# Mutating an antibody Fv against a VRR-NUC domain

A glutamine projected from a leucine-rich helix of the target, a bacterial VRR-NUC domain-containing protein, and both chains of the starting antibody Fv closed around it.

Target: MSEKEWMAQVLQLADLLGWLCYHTHDSRRSREGFPDLVLAKAGRRTIFAELKTETGATTPAQDRWIATLRAAGDRVFVWRPADLLEVAQTLRE

Starting design: VH: EVQLVQSGAEVKKPGASVKVSCKASGYTFTDHIIYWVRQAPGQGLEWIGEIYPGDGKTNFNEKFKSRATLTVDTSTSTAYLELSSLRSEDTAVYYCARTRLEHYWGQGTLVTVSS VL: DIQMTQSPSSLSASVGDRVTITCKASQNVIFLLAWFQQKPGKAPKGLIYSADNLSSGVPSRFSGSGSGTDFTLTISSLQPEDFATYYCQQELFNPWTFGQGTKVEIK

Predicted starting complex, target first:
């Protein structure tokens, strides 16, 4: 599954489960390594998600953003297609 | 209240194209996916694909991917399904639907394909 | 594609009866299952979302249960307006797929 196909599936699921979704259209216009998705829902903590193929690695810039956001108290995930069921459970709660 | 209002019935010949419209109201159009489903006479329901009006990204059932085009016009809050190279087995009622927790459906558009 | 199998395909019942319809998914869909009602010549109407949540405006006699692969729609006391065809749909895997339908008829 390509990263583009994986993002479409995560966006579909997030919308189904009542989350507002923001995603970067062009990473060249964003700070290097910022997470692919920001998900928001009233009464829930905001989610930042980096989307990867099953074998794709995070870059050092992505790792820095993930670590910094987590240290600030935010929920940050690296989601791969094998995580689909876990993603759904996270978006339900 | 969420409403999805579809265009009227169409009669087409094999090989033609059809474009069905779906006008949304009662919510922020760009916030939610619109998906399309069809139902052949006396048959069950079949998912065609979806579009996210916020960015125009689409996802399709592979069965339809080569013949279906999904678009939106955000200025009129209207989604469109275009199906090309029509065959008699494409005769069906075509529905648009929106989901966010609950499911809301358009009234359906009958497309009849006959020679 | 995920196959959704409903049982029974049809049933006859009287007003006031308790009606149970089952839906089995060919793979684990956790809670991503919806139930719809469809009357002849009409669009489907959402009844239940996320396996067990009642949609707005749907009478409380309707309920959904189950998770994983096995799901149930229950009508606690059948009313005349409930004679219709009922469909389940999984919403986890693309393409989204529907059960073949269960027709509920008057006895």
């Amino acid at each position: 599954m390509s990263e583009k196909e994986w993002m479409a599936q995560v966006l579909q699921l997030a919308d189904l489960l009542g989350w507002l979704c923001y995603h970067t259209h062009d990473s060249r216009r964003s700070r290097e390594g910022f997470p692919d998705l920001v998900l928001a829902k009233a009464g829930r903590r905001t989610i930042f998600a980096e989307l990867k193929t099953e074998t794709g690695a995070t870059t050092p810039a992505q790792d820095r953003w993930i670590a910094t956001l987590r240290a600030a108290g935010d929920r940050v995930f690296v989601w791969r297609p094998a995580d689909l069921l876990e993603v759904a459970q996270t978006l339900r709660e | 209240e969420v409403q999805l209002v579809q265009s009227g019935a169409e009669v087409k010949k094999p090989g033609a194209s059809v474009k069905v419209s779906c006008k949304a109201s009662g919510y922020t159009f760009t916030d939610h996916i619109i998906y399309w489903v069809r139902q052949a006479p006396g048959q069950g329901l079949e998912w065609i694909g979806e579009i996210y009006p916020g960015d125009g990204k689409t996802n399709f059932n592979e069965k339809f991917k080569s013949r279906a085009t999904l678009t939106v016009d955000t200025s009129t809050s209207t989604a469109y399904l275009e199906l090309s190279s029509l065959r008699s087995e494409d005769t069906a009622v075509y529905y648009c639907a929106r989901t966010r927790l609950e499911h809301y459906w358009g009234q359906g558009t009958l497309v009849t394909v006959s020679s | 594609d995920i196959q959704m199998t409903q049982s029974p395909s049809s049933l006859s019942a009287s007003v006031g009866d308790r009606v149970t319809i089952t839906c089995k998914a060919s793979q684990n869909v956790i809670f991503l299952l919806a139930w719809f009602q469809q009357k002849p010549g009409k669009a489907p109407k959402g009844l239940i979302y996320s396996a067990d949540n009642l949609s707005s405006g749907v009478p409380s006699r309707f309920s959904g249960s189950g998770s994983g692969t096995d799901f149930t729609l229950t009508i606690s006391s059948l009313q005349p307006e409930d004679f219709a065809t009922y469909y389940c749909q999984q919403e986890l895997f693309n393409p989204w797929t529907f059960g073949q339908g269960t027709k509920v008829e008057i006895k």

All structures and changes in binding described here were computed, not measured. Numbering runs sequentially along each chain and follows no antibody scheme. Binder residues carry the prefix VH or VL, and residues without a prefix belong to the target.

The glutamine, Q12, shared its helix with L11, L13, D15, L16 and L17. A turn at G18 led into a strand running from L20 to H23, while a second helix presented L84, L85, A88, Q89 and R92. Each trial was compared with the incumbent, the best design up to that point.

## Trial 1: VL W96A

VL W96, in CDR-L3, lay against Q12 and hydrogen-bonded to it. With alanine in its place, the design was far less likely to bind, by the model, and the starting design remained the incumbent.

The mutant could not be placed on the target with confidence, so no new contacts could be read. An indole offers both a broad surface and a hydrogen-bond donor, and its loss probably left a cavity where the two chains met Q12.

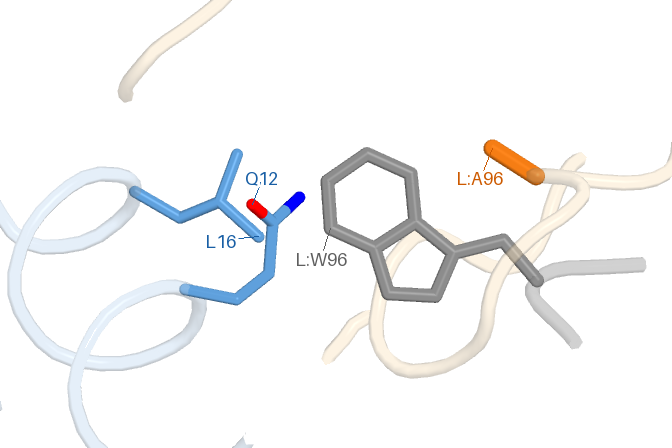
VL W96A is shown with target Q12 and L16, with the old side chain gray, the new one orange and target residues blue, as in every close-up. In every panel, a dashed line is a polar contact in that particular model; the text counts only contacts that most of the models share.

## Trial 2: VH H32N

VH H32, in CDR-H1, formed a hydrogen bond to D15. Changing it to asparagine increased predicted affinity, and the mutant became the incumbent.

VH N32 only grazed D15, so the contacts did not explain the gain. The smaller polar side chain may have been easier for the loop to accommodate.

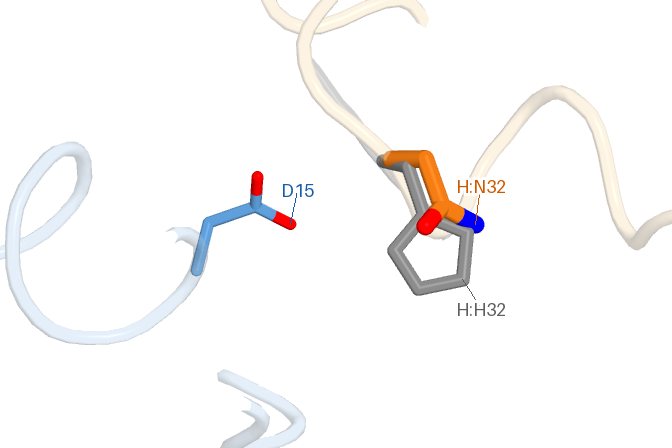
VH H32N is shown beside target D15.

## Trial 3: VH D55F

In CDR-H2, VH D55 was hydrogen-bonded to H23 on the target's strand. Phenylalanine there was predicted to stabilize the complex and was carried forward.

The ring rested against L11, C21, Y22 and H23. Nearby, VH Y52 gained contact with L11 and D15, and VH N32 now hydrogen-bonded to D15. This largely nonpolar patch probably suited a bulky, uncharged side chain better than a carboxylate, which is costly to strip of water.

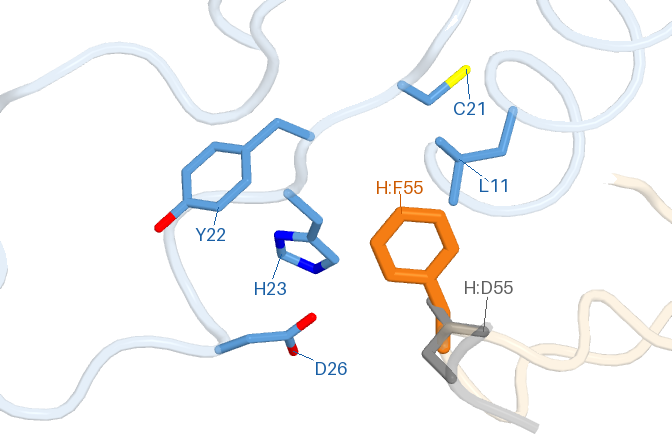
VH D55F is shown with target L11, C21, Y22, H23 and D26.

## Trial 4: VH E50S and VH T99V

VH E50, in CDR-H2, touched Q12 and hydrogen-bonded to it, while VH T99, in CDR-H3, leaned on L16. The double mutant came out ahead in the prediction and became the incumbent.

Serine kept a hydrogen bond to Q12, and valine stayed against L16. VH Y35 moved against Q12, VH N59 gained a hydrogen bond to it, and VH K57 reached L11, although a backbone hydrogen bond between VL S50 and R92 was lost. Shortening the glutamate may have let its neighbors close in, and valine may have matched the leucine better than threonine did. Neither mutation was tested alone.

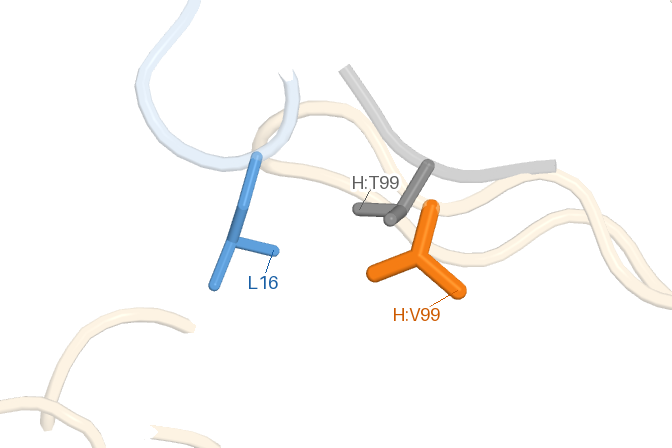
VH T99V is shown beside target L16.

## Trial 5: VH V99K

The newly installed VH V99, still against L16, was changed to lysine. Predicted affinity was essentially unchanged, and valine was retained.

The lysine merely brushed D15 and L16, forming no salt bridge. VH Y35 and VH R100 picked up contacts with D15 as VH N32 and VH Y52 lost theirs. These exchanges may have offset one another, and close nonpolar contact at this position appeared dispensable.

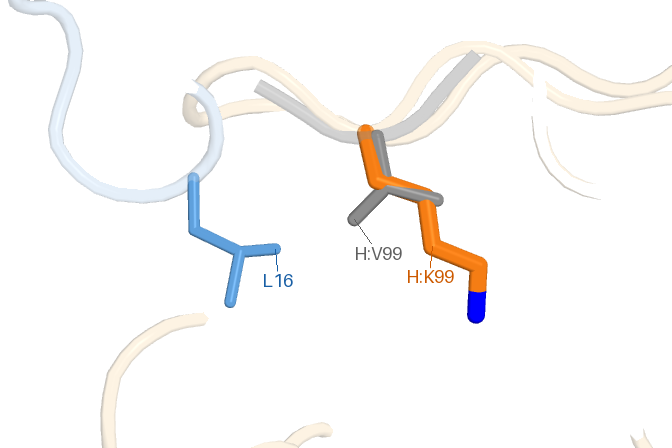
VH V99K is shown beside target L16.

## Trial 6: VH N59Y and VL L92T

VH N59, in CDR-H2, lay against A8 and Q12, with hydrogen bonds to Q12 and to the backbone of A8 and Q9. VL L92, in CDR-L3, covered L84 and L85. Together the mutations were predicted to destabilize the complex severely, and both were discarded.

Tyrosine touched only A8 and made none of the hydrogen bonds. Threonine reached L84 but not L85, and VL L32 came away from L13. The loss of the polar network, the reduced nonpolar cover, or both could have been responsible.

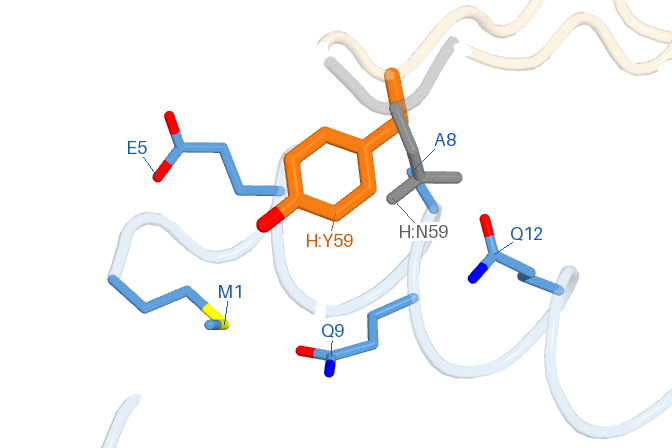
VH N59Y is shown with target M1, E5, A8, Q9 and Q12.

## Trial 7: VL S50V and VL L92F

VL S50, in CDR-L2, made only glancing contact with L17 and R92, whereas VL L92 sat against L84 and L85. Predicted affinity decreased with this pair, so the incumbent stood.

Valine remained as peripheral as serine. Phenylalanine kept both leucine contacts and added A88, and VL L32 reached L17. However, VH K57 left L11, VL N28 left L85, and a salt bridge between framework residue VH K65 and E5 disappeared. The larger ring may have shifted the Fv, though the valine could not be excluded as a cause.

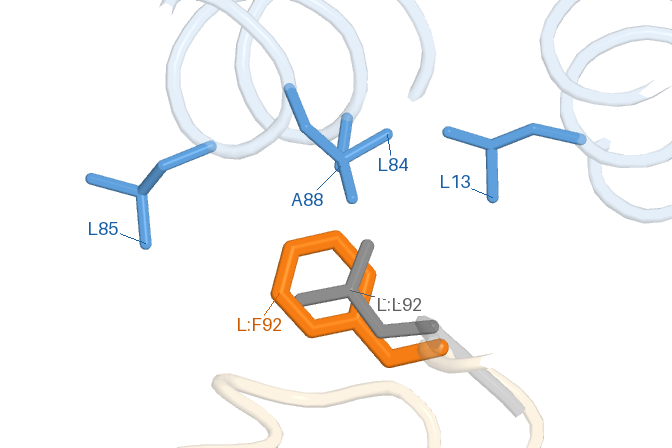
VL L92F is shown with target L13, L84, L85 and A88.

## Trial 8: VH I33D and VH N59S

VH I33, in CDR-H1, lay across Q12 and D15 and made a backbone hydrogen bond to D15. It was mutated along with VH N59, the hydrogen-bonding partner of A8, Q9 and Q12. The pair came out behind in the prediction and was dropped.

Aspartate preserved the backbone bond but placed a negative charge beside D15. Serine seemed too short to maintain the asparagine's bonds. VH N32 also lost its bond to D15, and VH Y52 left L11 and C21. Charge repulsion and lost hydrogen bonds were both plausible causes.

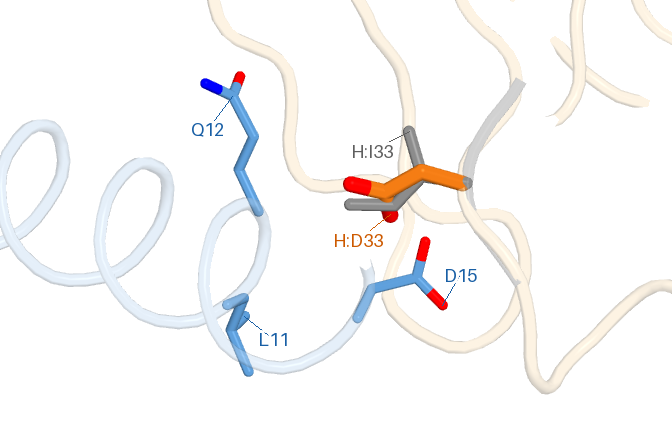
VH I33D is shown with target L11, Q12 and D15.

## Trial 9: VH F55L

VH F55, which spanned L11, C21, Y22 and H23, was changed to leucine. The prediction was about level, and phenylalanine stayed.

Of those partners, leucine kept only L11. The bond from VH N32 to D15 and the contact of VH Y35 with Q12 also lapsed. The ring's full reach was apparently unnecessary.

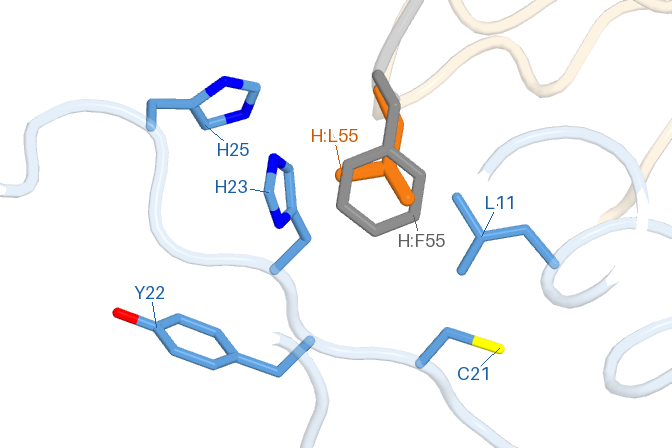
VH F55L is shown with target L11, C21, Y22, H23 and H25.

## Trial 10: VH F55I

Isoleucine next replaced the same ring between L11 and the strand. By the model, this design was about as likely to bind as the incumbent, which was kept.

Isoleucine touched L11 and H23, while VH K57 gained A8 and VH Y52 lost D15. A second aliphatic residue thus suggested that aromaticity was not required.

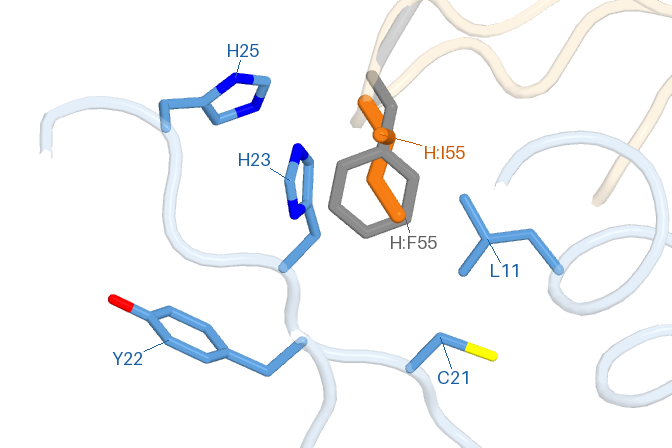
VH F55I is shown with target L11, C21, Y22, H23 and H25.

## Trial 11: VL F93Y

VL F93, in CDR-L3, rested on L84 and L85. Adding a hydroxyl made no clear difference to predicted affinity and was not carried forward.

Tyrosine held L84 but not L85. The backbone bond between VL S50 and R92 returned, while the salt bridge between VH K65 and E5 was lost. That bridge was therefore unlikely to explain trial 7 by itself.

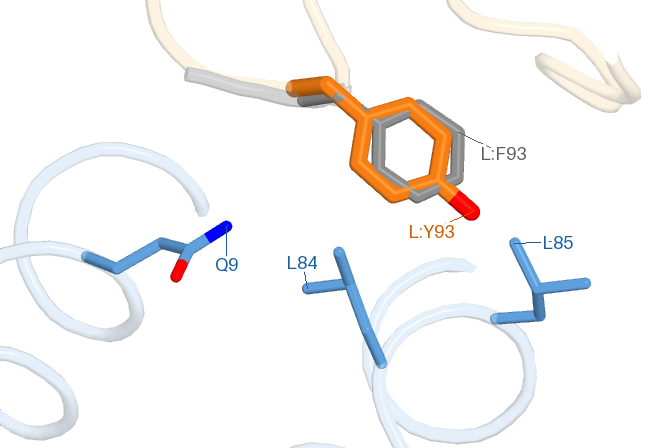
VL F93Y is shown with target Q9, L84 and L85.

## Trial 12: VL I30L

VL I30, in CDR-L1, touched L85 and Q89. Its isomer leucine drew level in the prediction, leaving the incumbent in place.

Both contacts survived. VL L32 gained L17, while VL N28 lost L85 and VL F31 lost Q89. The position seemed indifferent to where the side chain branched.

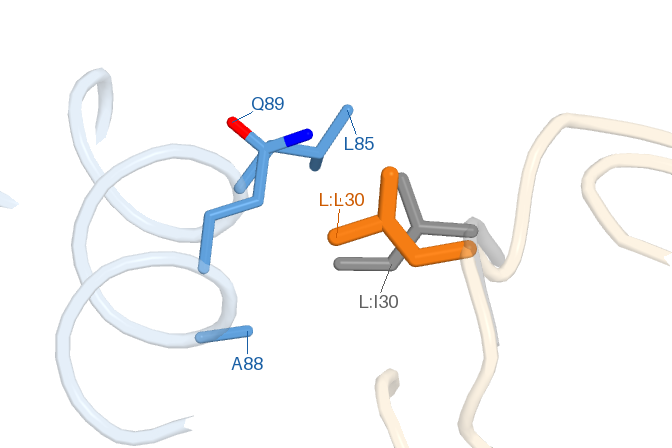
VL I30L is shown with target L85, A88 and Q89.

## Trial 13: VL F31A

VL F31, also in CDR-L1, spread over L17, A88, Q89 and R92. Truncation to alanine left the predicted stability of the complex about the same, and the ring was retained.

Alanine scarcely reached R92, and neighboring VL residues lost contacts with L13 and L85. The contacts did not explain this tolerance, but they illustrated that a broad footprint need not imply a large contribution.

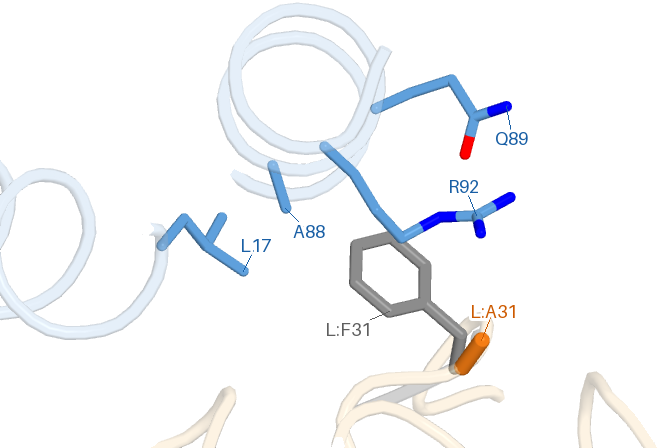
VL F31A is shown with target L17, A88, Q89 and R92.

## Trial 14: VH I33S and VH L101V

VH I33 covered Q12 and D15. VH L101, in CDR-H3, touched L17 and formed a backbone-to-backbone hydrogen bond with L16. Shrinking both had no clear effect on predicted affinity, and neither mutation was kept.

Both backbone bonds persisted. Valine lost L17, and serine traded the isoleucine's nonpolar contacts for a further hydrogen bond to D15. The main chain may have mattered more than side-chain bulk here, although opposing effects could have canceled.

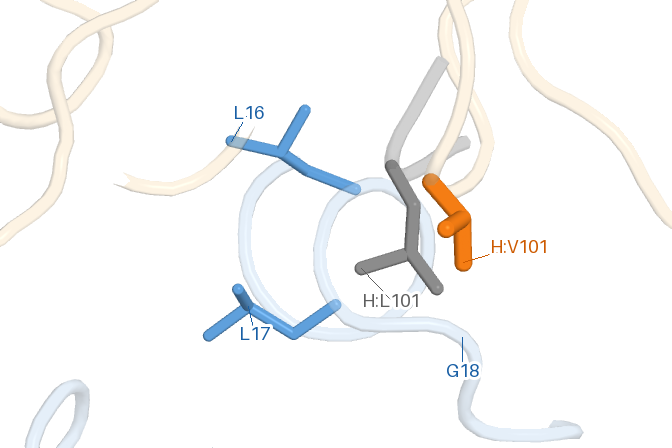
VH L101V is shown with target L16, L17 and G18.

## Trial 15: VH N32S and VL I30L

VH N32 was hydrogen-bonded to D15, and VL I30 lay against L85 and Q89. The double mutant came out neither ahead nor behind in the prediction, so the incumbent remained.

Serine maintained the bond, and leucine kept both contacts. Since VL I30L had been neutral alone, serine was probably an adequate small, polar substitute for asparagine.

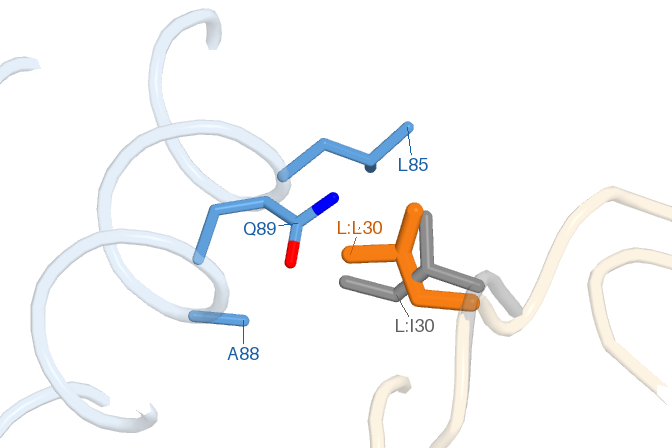
VL I30L is shown with target L85, A88 and Q89.

## Trial 16: VH F55Y

VH F55, lying over L11 and C21 through H23, was changed to tyrosine. Predicted affinity held steady, and phenylalanine was kept.

Tyrosine touched H23 and hydrogen-bonded to the backbone of C21 and H23, but gave up close contact with L11. Polar bonds may have compensated for the lost nonpolar cover.

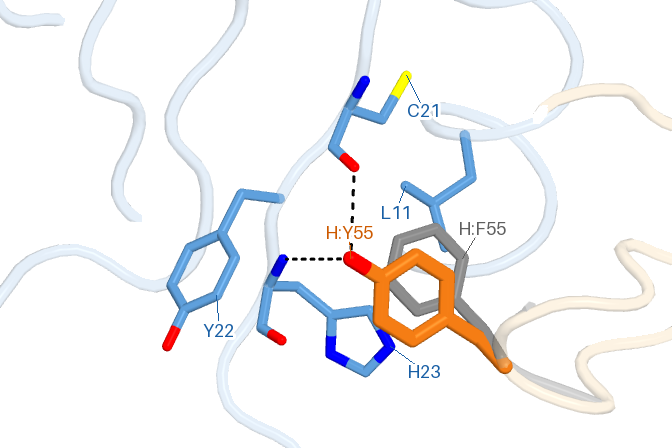
VH F55Y is shown with target L11, C21, Y22 and H23.

## The resulting design

The best design was the one from trial 4, carrying VH H32N, VH E50S, VH D55F and VH T99V. It came out far ahead of the start in the prediction, with a confidently modelled interface.

Final design: VH: EVQLVQSGAEVKKPGASVKVSCKASGYTFTDNIIYWVRQAPGQGLEWIGSIYPGFGKTNFNEKFKSRATLTVDTSTSTAYLELSSLRSEDTAVYYCARVRLEHYWGQGTLVTVSS VL: DIQMTQSPSSLSASVGDRVTITCKASQNVIFLLAWFQQKPGKAPKGLIYSADNLSSGVPSRFSGSGSGTDFTLTISSLQPEDFATYYCQQELFNPWTFGQGTKVEIK

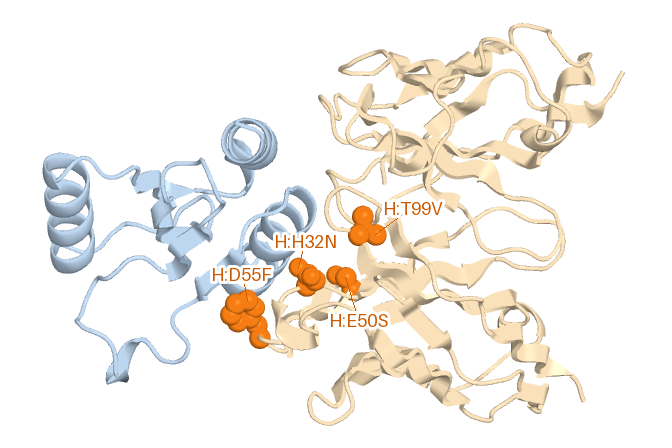
The final complex is shown with the target pale blue, the binder pale orange and side chains that differ from the start as orange spheres.

## What the target wants from a binder

The predictions favored enclosing Q12, with tryptophan at VL 96 and neutral hydrogen-bonding partners at VH S50, VH N59 and VL N94. Only the tryptophan was tested alone. Beside D15, they favored a small polar residue at VH 32 and accepted isoleucine or serine at VH 33. Backbone bonds from VH 33 and VH 101 to D15 and L16 persisted through substitution.

At VH 55, facing L11 and the strand, they favored a bulky uncharged residue, with phenylalanine, leucine, isoleucine and tyrosine about equal. Leucine remained the preferred cover for L84 and L85 at VL 92, while VH 99, VL 30, VL 31 and VL 93 tolerated the changes tried.

The predictions argued against truncating VL W96 or leaving aspartate at VH 55. More tentatively, because the evidence came from paired mutations, they disfavored an acid at VH 33 beside D15, replacing VH N59, and resizing VL L92.